The target is the anti-sigma F factor antagonist.

Target sequence: MNLEFCKKGNILIITLCGELDHNSAEEVRVRVDDRIDRDNIKKAVLDFSRVTFMDSSGIGAVLGRYKKLSNKGGMLCIAMPNKNVSRIFELAGLYKIIKNYDTVDEAVRCI

Starting nanobody binder, numbered sequentially along the chain: EVQLVESGGGLVQAGGSLRLSCVASGIGANLDNMAWYRQPPGNERDWVATIYRDRRFYADSVKGRFTVSRDNAKNTLYLQMNSLEPEDTATYYCWDSRNKIWGQGTLVTVSS

Predicted complex (target, then binder):
């Protein structure tokens, strides 16, 4: 799992690359939380365009980051999950509370 | 309340090694989630390594050359830096993710 961070204005864009499973989910949690705290981030986009596989560990990683930003009065959204990843999020009910966008640019404009 | 003091920086030739220390002190000091960052001259602070409980994570640019570790009895975080390159020249900072505090930094200069 590789992580890339980019800021557009006050919005942190977090690009996930590879497989989001039990092992990589912990790295995602630790590094994303550290960057949010380091830069006092309130708004973030999780870019799933390069995520090839996800199991249920990925749901917890996303929900935890959502809760962390919500507790700070901020917002988290998702961009560009593939069909399989999107179905996992839908079945877990994640889309009831976290918005999904077709592109990163759309996500940045809407949050 | 919690304070972090880095040491061990200095001038070293390319290919050489240095070991940095970060001593944590004060009530609530805890080394469970600590990181090293570095700031090259005129640039932003870049992530180097994180130690989280029994897991260690490294930036691609330092994998295989740098090792993060800690000694809980001494409340000290370490960064062992081997095979140093001029591009490793920077001020190195420790970061306490739990308490959200920085150390004051220690300068590492790698000469060719």
């Amino acid at each position: 799992m590789n992580l890339e961070f980019c800021k557009k204005g006050n919005i942190l864009i977090i690009t996930l690359c590879g497989e989001l499973d039990h092992n990589s989910a912990e790295e995602v949690r630790v590094r994303v939380d550290d960057r949010i705290d380091r830069d006092n981030i309130k708004k973030a986009v999780l870019d799933f365009s390069r995520v090839t596989f996800m199991d249920s560990s990925g749901i917890g990683a996303v929900l935890g980051r959502y809760k962390k930003l919500s507790n700070k009065g901020g917002m988290l959204c998702i961009a560009m999950p593939n069909k399989n990843v999107s179905r996992i999020f839908e079945l877990a009910g994640l889309y009831k509370i976290i918005k999904n966008y077709d592109t990163v640019d759309e996500a940045v404009r809407c949050i | 309340e919690v304070q972090l003091v880095e040491s061990g920086g200095g001038l070293v030739q390319a290919g050489g090694s240095l070991r940095l220390s970060c001593v944590a002190s004060g009530i609530g000091a805890n080394l469970d989630n600590m990181a090293w960052y570095r700031q090259p001259p005129g640039n932003e602070r870049d992530w180097v390594a994180t130690i989280y409980r029994d897991r260690r994570f490294y930036a691609d640019s330092v994998k295989g050359r740098f090792t993060v570790s800690r000694d809980n009895a001494k409340n000290t975080l370490y960064l062992q830096m081997n095979s140093l390159e001029p591009e490793d020249t920077a001020t190195y900072y420790c970061w306490d993710s739990r308490n959200k505090i920085w150390g004051q930094g220690t300068l590492v200069t790698v000469s060719s």

All structures and binding changes described here are computational predictions, not experimental observations.

## Round 1: positions 55, 57 and 95

What happens when the binder takes three swaps: R to Y at position 55, F to N at position 57 and W to K at position 95?

Predicted affinity falls, so the starting design remains the parent sequence, the best so far and the base for further swaps. In its CDR2 loop, R55 forms a salt bridge with target E26 and F57 rests against target E27. In CDR3, W95 hydrogen-bonds to target D34 and lies against target R38. The variant has no reliable modelled pose, and no single swap can be blamed.

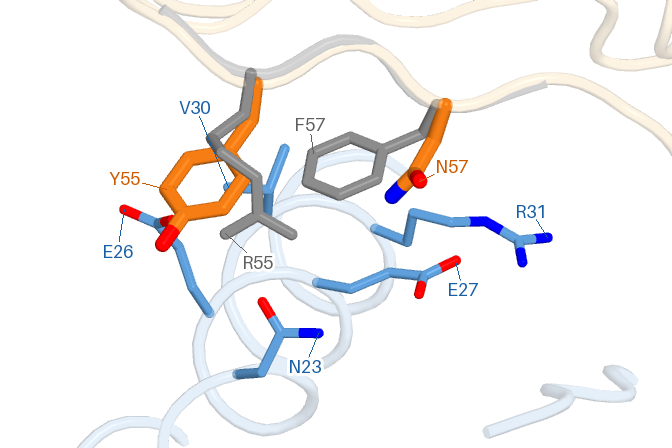
R to Y at position 55 and F to N at position 57 are overlaid on the parent's pose, with old side chains gray, new ones orange and target N23, E26, E27, V30 and R31 blue. In every panel, a dashed line is a polar contact in that particular model; a bond that most other predictions lack is treated as absent in the text.

## Round 2: positions 52, 97 and 100

How does the binder fare with Y to I at position 52, S to N at position 97 and K to D at position 100?

Its predicted affinity falls, and the swaps are dropped. In the parent, Y52 touches target E26, R29 and V30 and hydrogen-bonds to R29, while S97 hydrogen-bonds to target D34 and K100 pairs with target D37. The variant cannot be placed with confidence, but an aspartate facing D37 could turn attraction into repulsion.

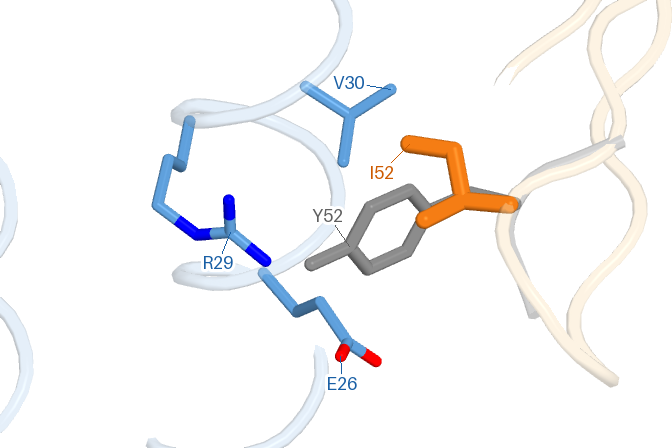
Y to I at position 52 is overlaid on the parent's pose beside target E26, R29 and V30.

## Round 3: position 55

What does R to N at binder position 55 do alone?

Predicted affinity falls, so R55 stays. Its long, positively charged side chain reaches the carboxylate of target E26, whereas asparagine is short and neutral. Losing that salt bridge is a likely cause, although the variant's pose is uncertain.

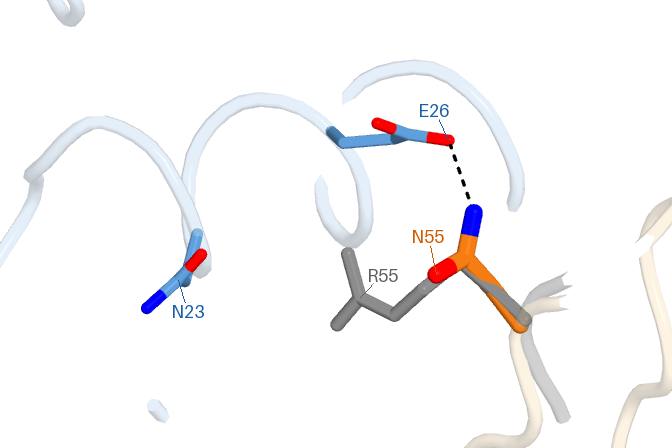
R to N at position 55 appears with target N23 and E26.

## Round 4: position 95

What follows from W to I at binder position 95?

The result is a fall in predicted affinity, and W95 is retained. Tryptophan offers a ring NH to target D34 and a broad face to target R38. Isoleucine has neither feature, which may explain the outcome, though no dependable pose shows what it does instead.

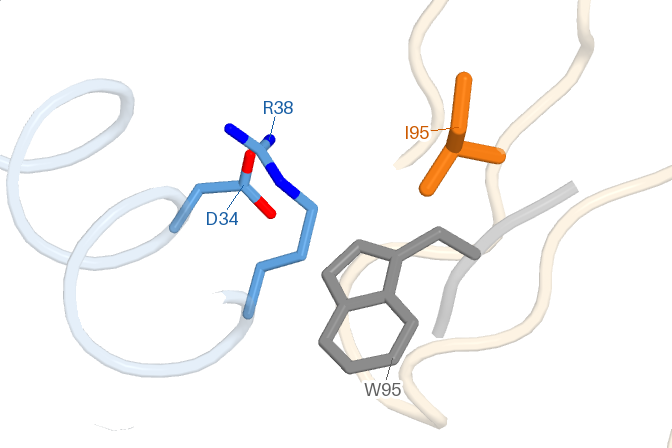
W to I at position 95 is shown near target D34 and R38.

## Round 5: positions 33 and 57

How does the binder respond to N to R at position 33 with F to W at position 57?

Predicted affinity rises sharply, and this variant becomes the parent sequence. W57 keeps phenylalanine's contact with target E27 and extends to target V30, plausibly burying more nonpolar surface. In CDR1, N33 only grazes V30, while its replacement R33 sits near the similarly charged target R29. The larger ring looks like the more helpful change, but this round does not separate the two.

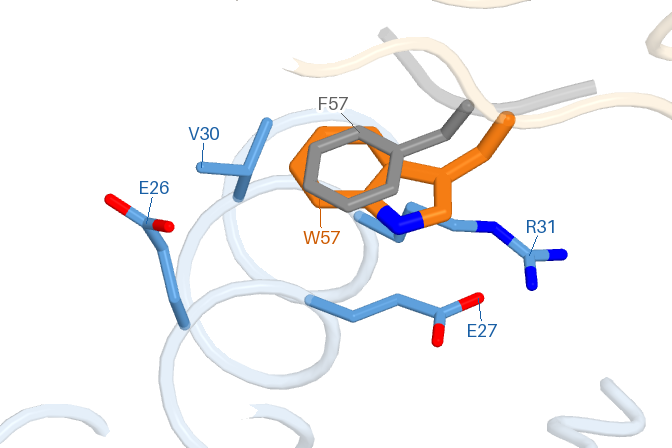
F to W at position 57 is drawn among target E26, E27, V30 and R31.

## Round 6: positions 35 and 55

What comes of A to Q at position 35 and R to L at position 55 in the binder?

Predicted affinity falls, and neither swap is kept. Unlike A35, which has no steady partner, Q35 hydrogen-bonds to target D34. L55 leans on target E27, giving up arginine's salt bridge to target E26.

The binder also shifts. Its W47 moves from target R31 to R38, its Y37 leaves R38, its R53 pairs with E26, and its W57 exchanges contact with E27 for a hydrogen bond to D34. The new interactions apparently do not repay the losses.

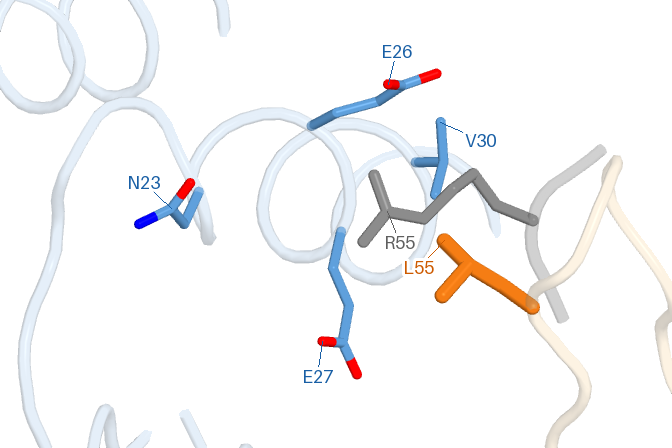
R to L at position 55 appears beside target N23, E26, E27 and V30.

## Round 7: positions 52, 55 and 57

What if the binder's CDR2 takes Y to F at position 52, R to Q at position 55 and W to E at position 57?

Predicted affinity falls steeply, leaving the parent sequence unchanged. The swaps remove the hydroxyl from a ring touching target E26 and V30, the charge that pairs with E26, and the large ring covering target E27 and V30. No trustworthy pose emerges, but the target's two glutamates could well repel a glutamate on the binder.

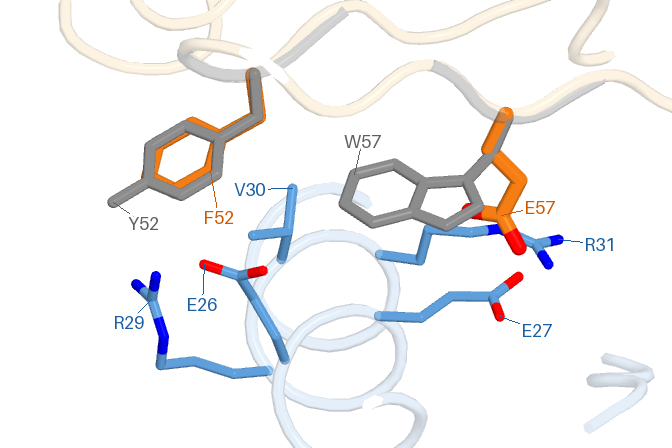
W to E at position 57 and Y to F at position 52 are overlaid on the parent's pose near target E26, E27, R29, V30 and R31.

## Round 8: position 52

What is the effect of Y to L at binder position 52?

Predicted affinity rises, and L52 is carried forward. Tyrosine touches target E26 and V30, while the smaller leucine here touches only E26. Elsewhere, binder R53 gains a salt bridge to E26, and binder K100 comes near the like charge of target K68. The new bridge may contribute, but the contacts at position 52 do not themselves explain the gain.

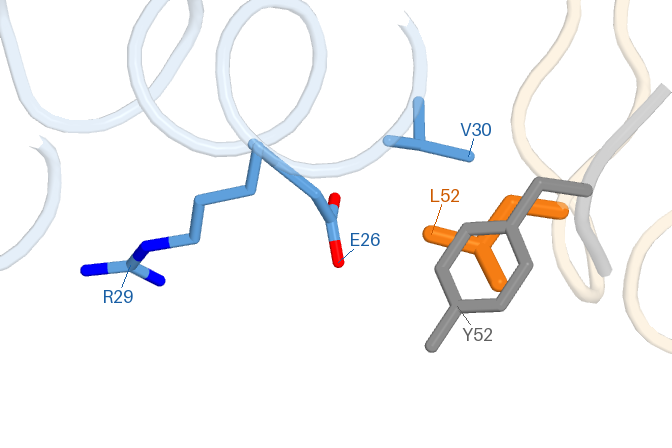
Y to L at position 52 is shown with target E26, R29 and V30.

## Round 9: positions 53 and 55

How do R to S at position 53 and R to S at position 55 affect the binder?

There is a large fall in predicted affinity, so both arginines stay. Each forms a salt bridge with target E26, and R55 also hydrogen-bonds to the backbone of target N23. S53 finds no lasting partner, while S55 hydrogen-bonds to E26. A neutral hydroxyl seems a poor substitute for positive charge at this acidic spot.

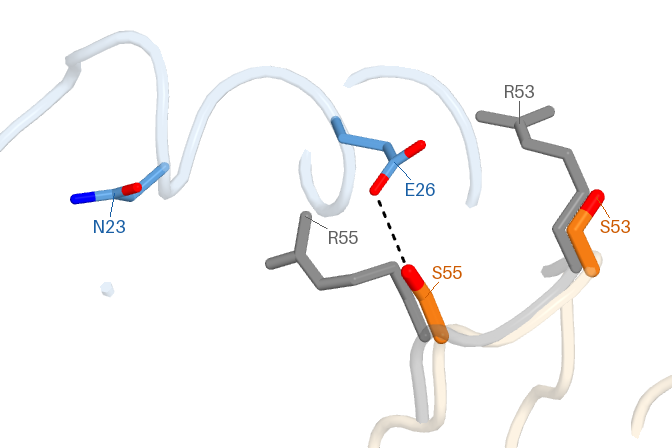
The R to S swaps at positions 53 and 55 appear with target N23 and E26.

## Round 10: position 97

What does S to I at position 97 do in the binder's CDR3?

Predicted affinity falls, and the swap is discarded. Serine's hydrogen bond to target D34 gives way to nonpolar contact with that acid. Binder R33 also loses interactions it has in the current parent: contact with target V30 and a salt bridge to D34. Hydrogen bonds appear from binder Y37 to target R38 and from binder R55 to target N23, but crowding around D34 may outweigh them.

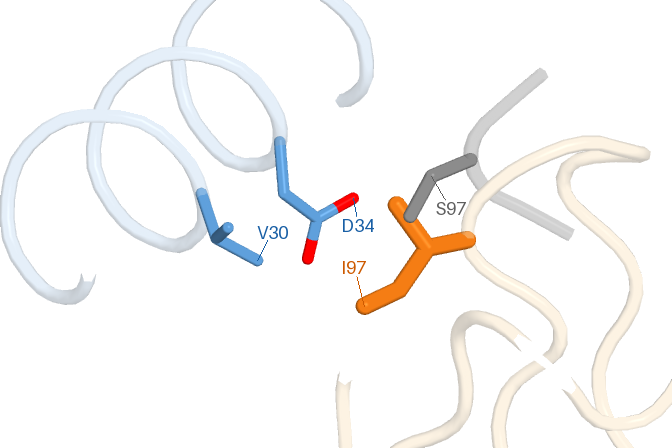
S to I at position 97 is drawn beside target V30 and D34.

## Round 11: position 97

And what about S to G at binder position 97?

This time predicted affinity rises, and G97 joins the parent sequence. Glycine also gives up the hydrogen bond to target D34 and scarcely brushes it, so that bond is evidently dispensable in the model. The contacts do not account for the gain, though the two swaps at this position suggest that room or backbone flexibility matters.

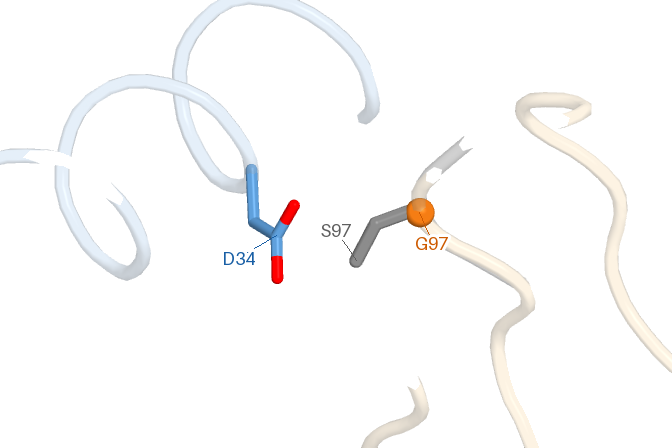
S to G at position 97 is shown next to target D34.

## Round 12: position 57

How does the binder do with W to T at position 57?

Its predicted affinity falls a long way, and W57 stays. The tryptophan spreads across target E26, E27 and V30, a stretch of helix that threonine is probably too small to cover. The variant's pose is unresolved, but this lone swap supports the value of a broad ring here.

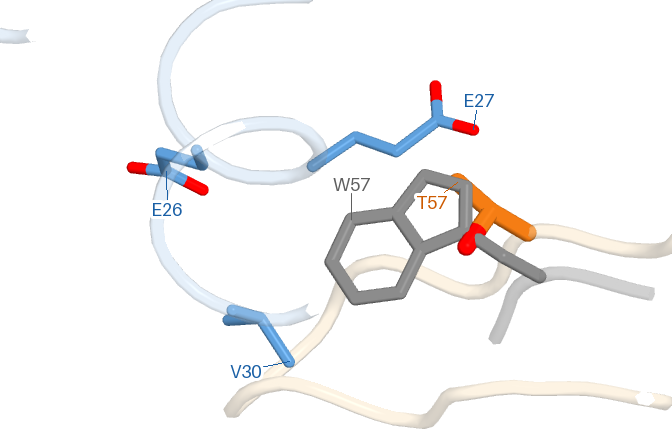
W to T at position 57 appears with target E26, E27 and V30.

## Round 13: positions 33, 52 and 98

What results when the binder combines R to H at position 33, L to H at position 52 and R to P at position 98?

Predicted affinity rises, and all three swaps are kept. H33 retains arginine's contact with target V30 and replaces its salt bridge to target D34 with close packing and a hydrogen bond. H52 touches target E26 and V30, as L52 does by this stage, and adds a hydrogen bond to E26. Neither residue at position 98 steadily contacts the target.

Meanwhile, binder T50 loses touch with V30 and binder R53 loses its bridge to E26. Histidine's compact polar ring may suit a surface where acids flank a valine, but no swap can take individual credit.

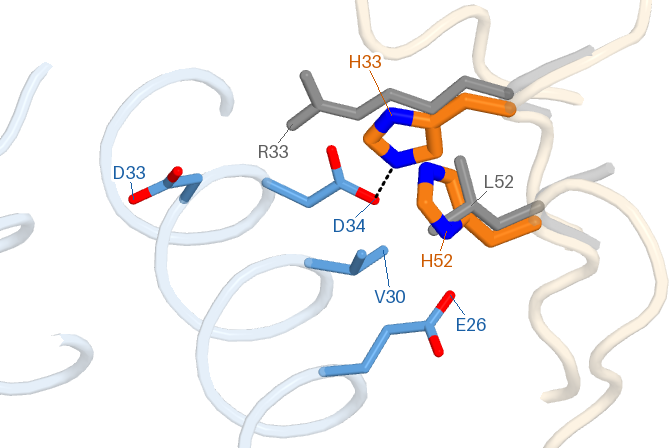
R to H at position 33 and L to H at position 52 are shown with target E26, V30, D33 and D34.

## Round 14: positions 33 and 35

What happens with H to F at position 33 and A to T at position 35 in the binder's CDR1?

Predicted affinity falls sharply, and the parent sequence stands. Phenylalanine might still cover target V30, but it cannot supply histidine's hydrogen bond to target D34. Threonine adds bulk where A35 only skims D34. Either could be responsible, and the model cannot place the variant reliably.

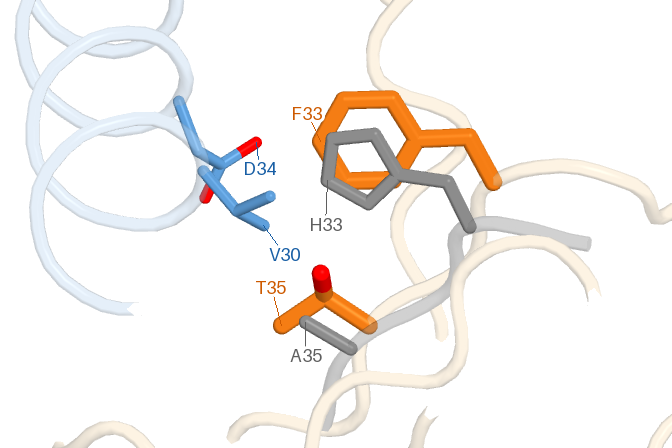
H to F at position 33 and A to T at position 35 appear near target V30 and D34.

## Round 15: positions 55 and 57

Where do R to H at position 55 and W to K at position 57 leave the binder?

They bring a steep fall in predicted affinity and are set aside. Shorter and mostly neutral, histidine is unlikely to reproduce arginine's links to target E26 and the N23 backbone. Lysine complements the nearby acids in charge but lacks tryptophan's flat surface against target E26, E27 and V30. Without a credible pose, both explanations remain inferences.

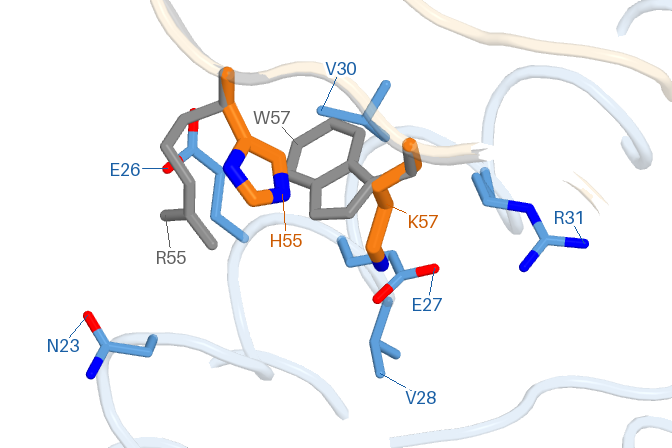
R to H at position 55 and W to K at position 57 are overlaid on the parent's pose near target N23, E26, E27, V30 and R31.

## Round 16: positions 55 and 100

What is the outcome of R to G at position 55 with K to I at position 100 in the binder?

Predicted affinity falls heavily, so neither swap goes forward. Glycine has no side chain to reach target N23 or E26, and isoleucine cannot form lysine's salt bridge with target D37. Any relief from repulsion near target K68 seems insufficient, though the variant's placement is uncertain.

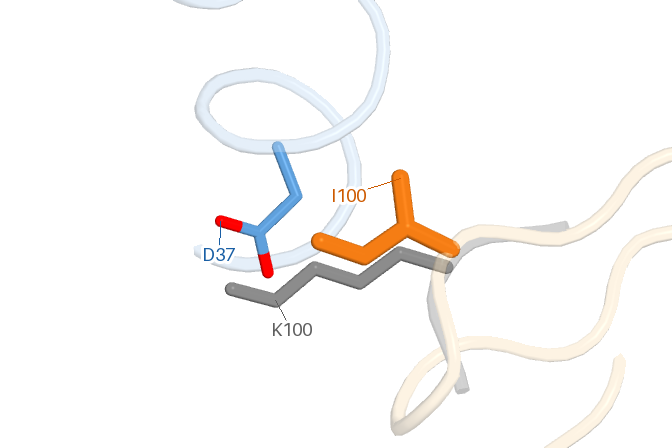
K to I at position 100 is overlaid on the parent's pose beside target D37.

## Round 17: position 52

What does H to Y at binder position 52, a return to the starting residue, do now?

Predicted affinity holds about steady, and the parent keeps H52. Tyrosine preserves the contacts with target E26 and V30 but lacks the hydrogen bond to E26. That bond may add little, or the larger ring may compensate for it.

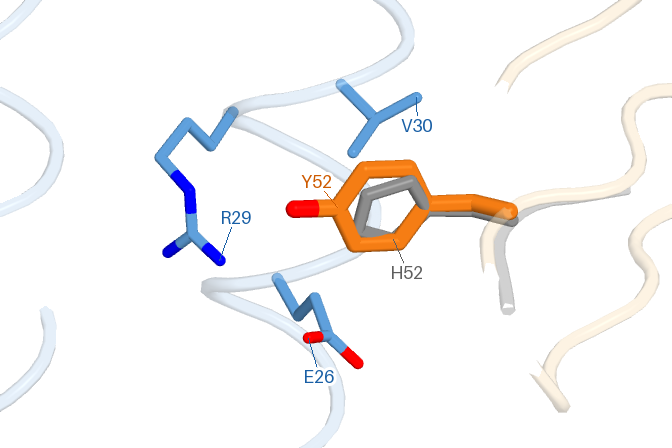
H to Y at position 52 is drawn with target E26, R29 and V30.

## Round 18: positions 35, 55 and 100

How does the binder fare with A to I at position 35, R to S at position 55 and K to Y at position 100?

Predicted affinity falls by a wide margin, and the swaps are dropped. Isoleucine adds bulk where alanine just reaches target D34. The other swaps remove the charges that pair with target E26 and D37, along with arginine's reach to the target's N23 backbone. No reliable pose shows the new contacts, and the effects cannot be separated.

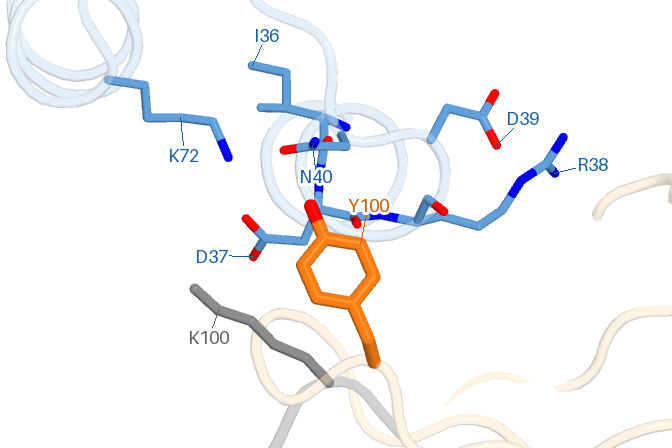
K to Y at position 100 is overlaid on the parent's pose near target I36, D37, R38, D39, N40 and K72.

## What the predictions favor

The best design is the parent sequence reached in round 13, with predicted affinity far above the start and a confidently modelled interface. It differs from the starting binder by carrying H33, H52, W57, G97 and P98.

Final sequence: EVQLVESGGGLVQAGGSLRLSCVASGIGANLDHMAWYRQPPGNERDWVATIHRDRRWYADSVKGRFTVSRDNAKNTLYLQMNSLEPEDTATYYCWDGPNKIWGQGTLVTVSS

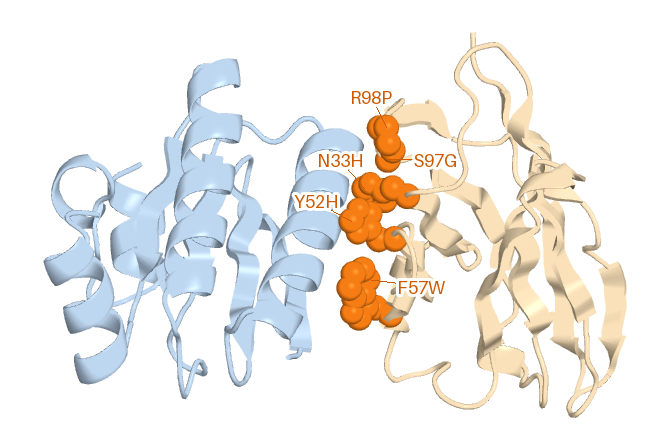
The whole final complex shows the target in pale blue and the binder in pale orange, with side chains that differ from the start as orange spheres.

The predictions favor a binder that meets this largely acidic, helical surface with positive charges at either end and rings in between. At one end, binder position 55 favors arginine, which reaches target E26 and the N23 backbone. At the other, binder K100 pairs with target D37, although it is only ever swapped alongside other residues.

Tryptophan is favored at binder position 57, covering target E26, E27 and V30, and at position 95, bonding to target D34 and lying against D37 and R38. The binder's framework adds contacts that no swap tests: W47 meets target R31, while Y37, W102 and the backbone of R45 engage target R38.

Around target D34, the best design has a hydrogen-bonding histidine at binder position 33 and very small residues at 35 and 97, with glycine at 97 supported by a swap of its own. Binder position 52 is more tolerant, accommodating leucine, histidine or tyrosine against target E26 and V30.

The predictions argue against removing the charge at binder position 55 or shrinking either tryptophan at 57 and 95. More tentatively, they discourage losing the charge at 100, placing a purely nonpolar ring at 33, or adding bulk at 35 and 97.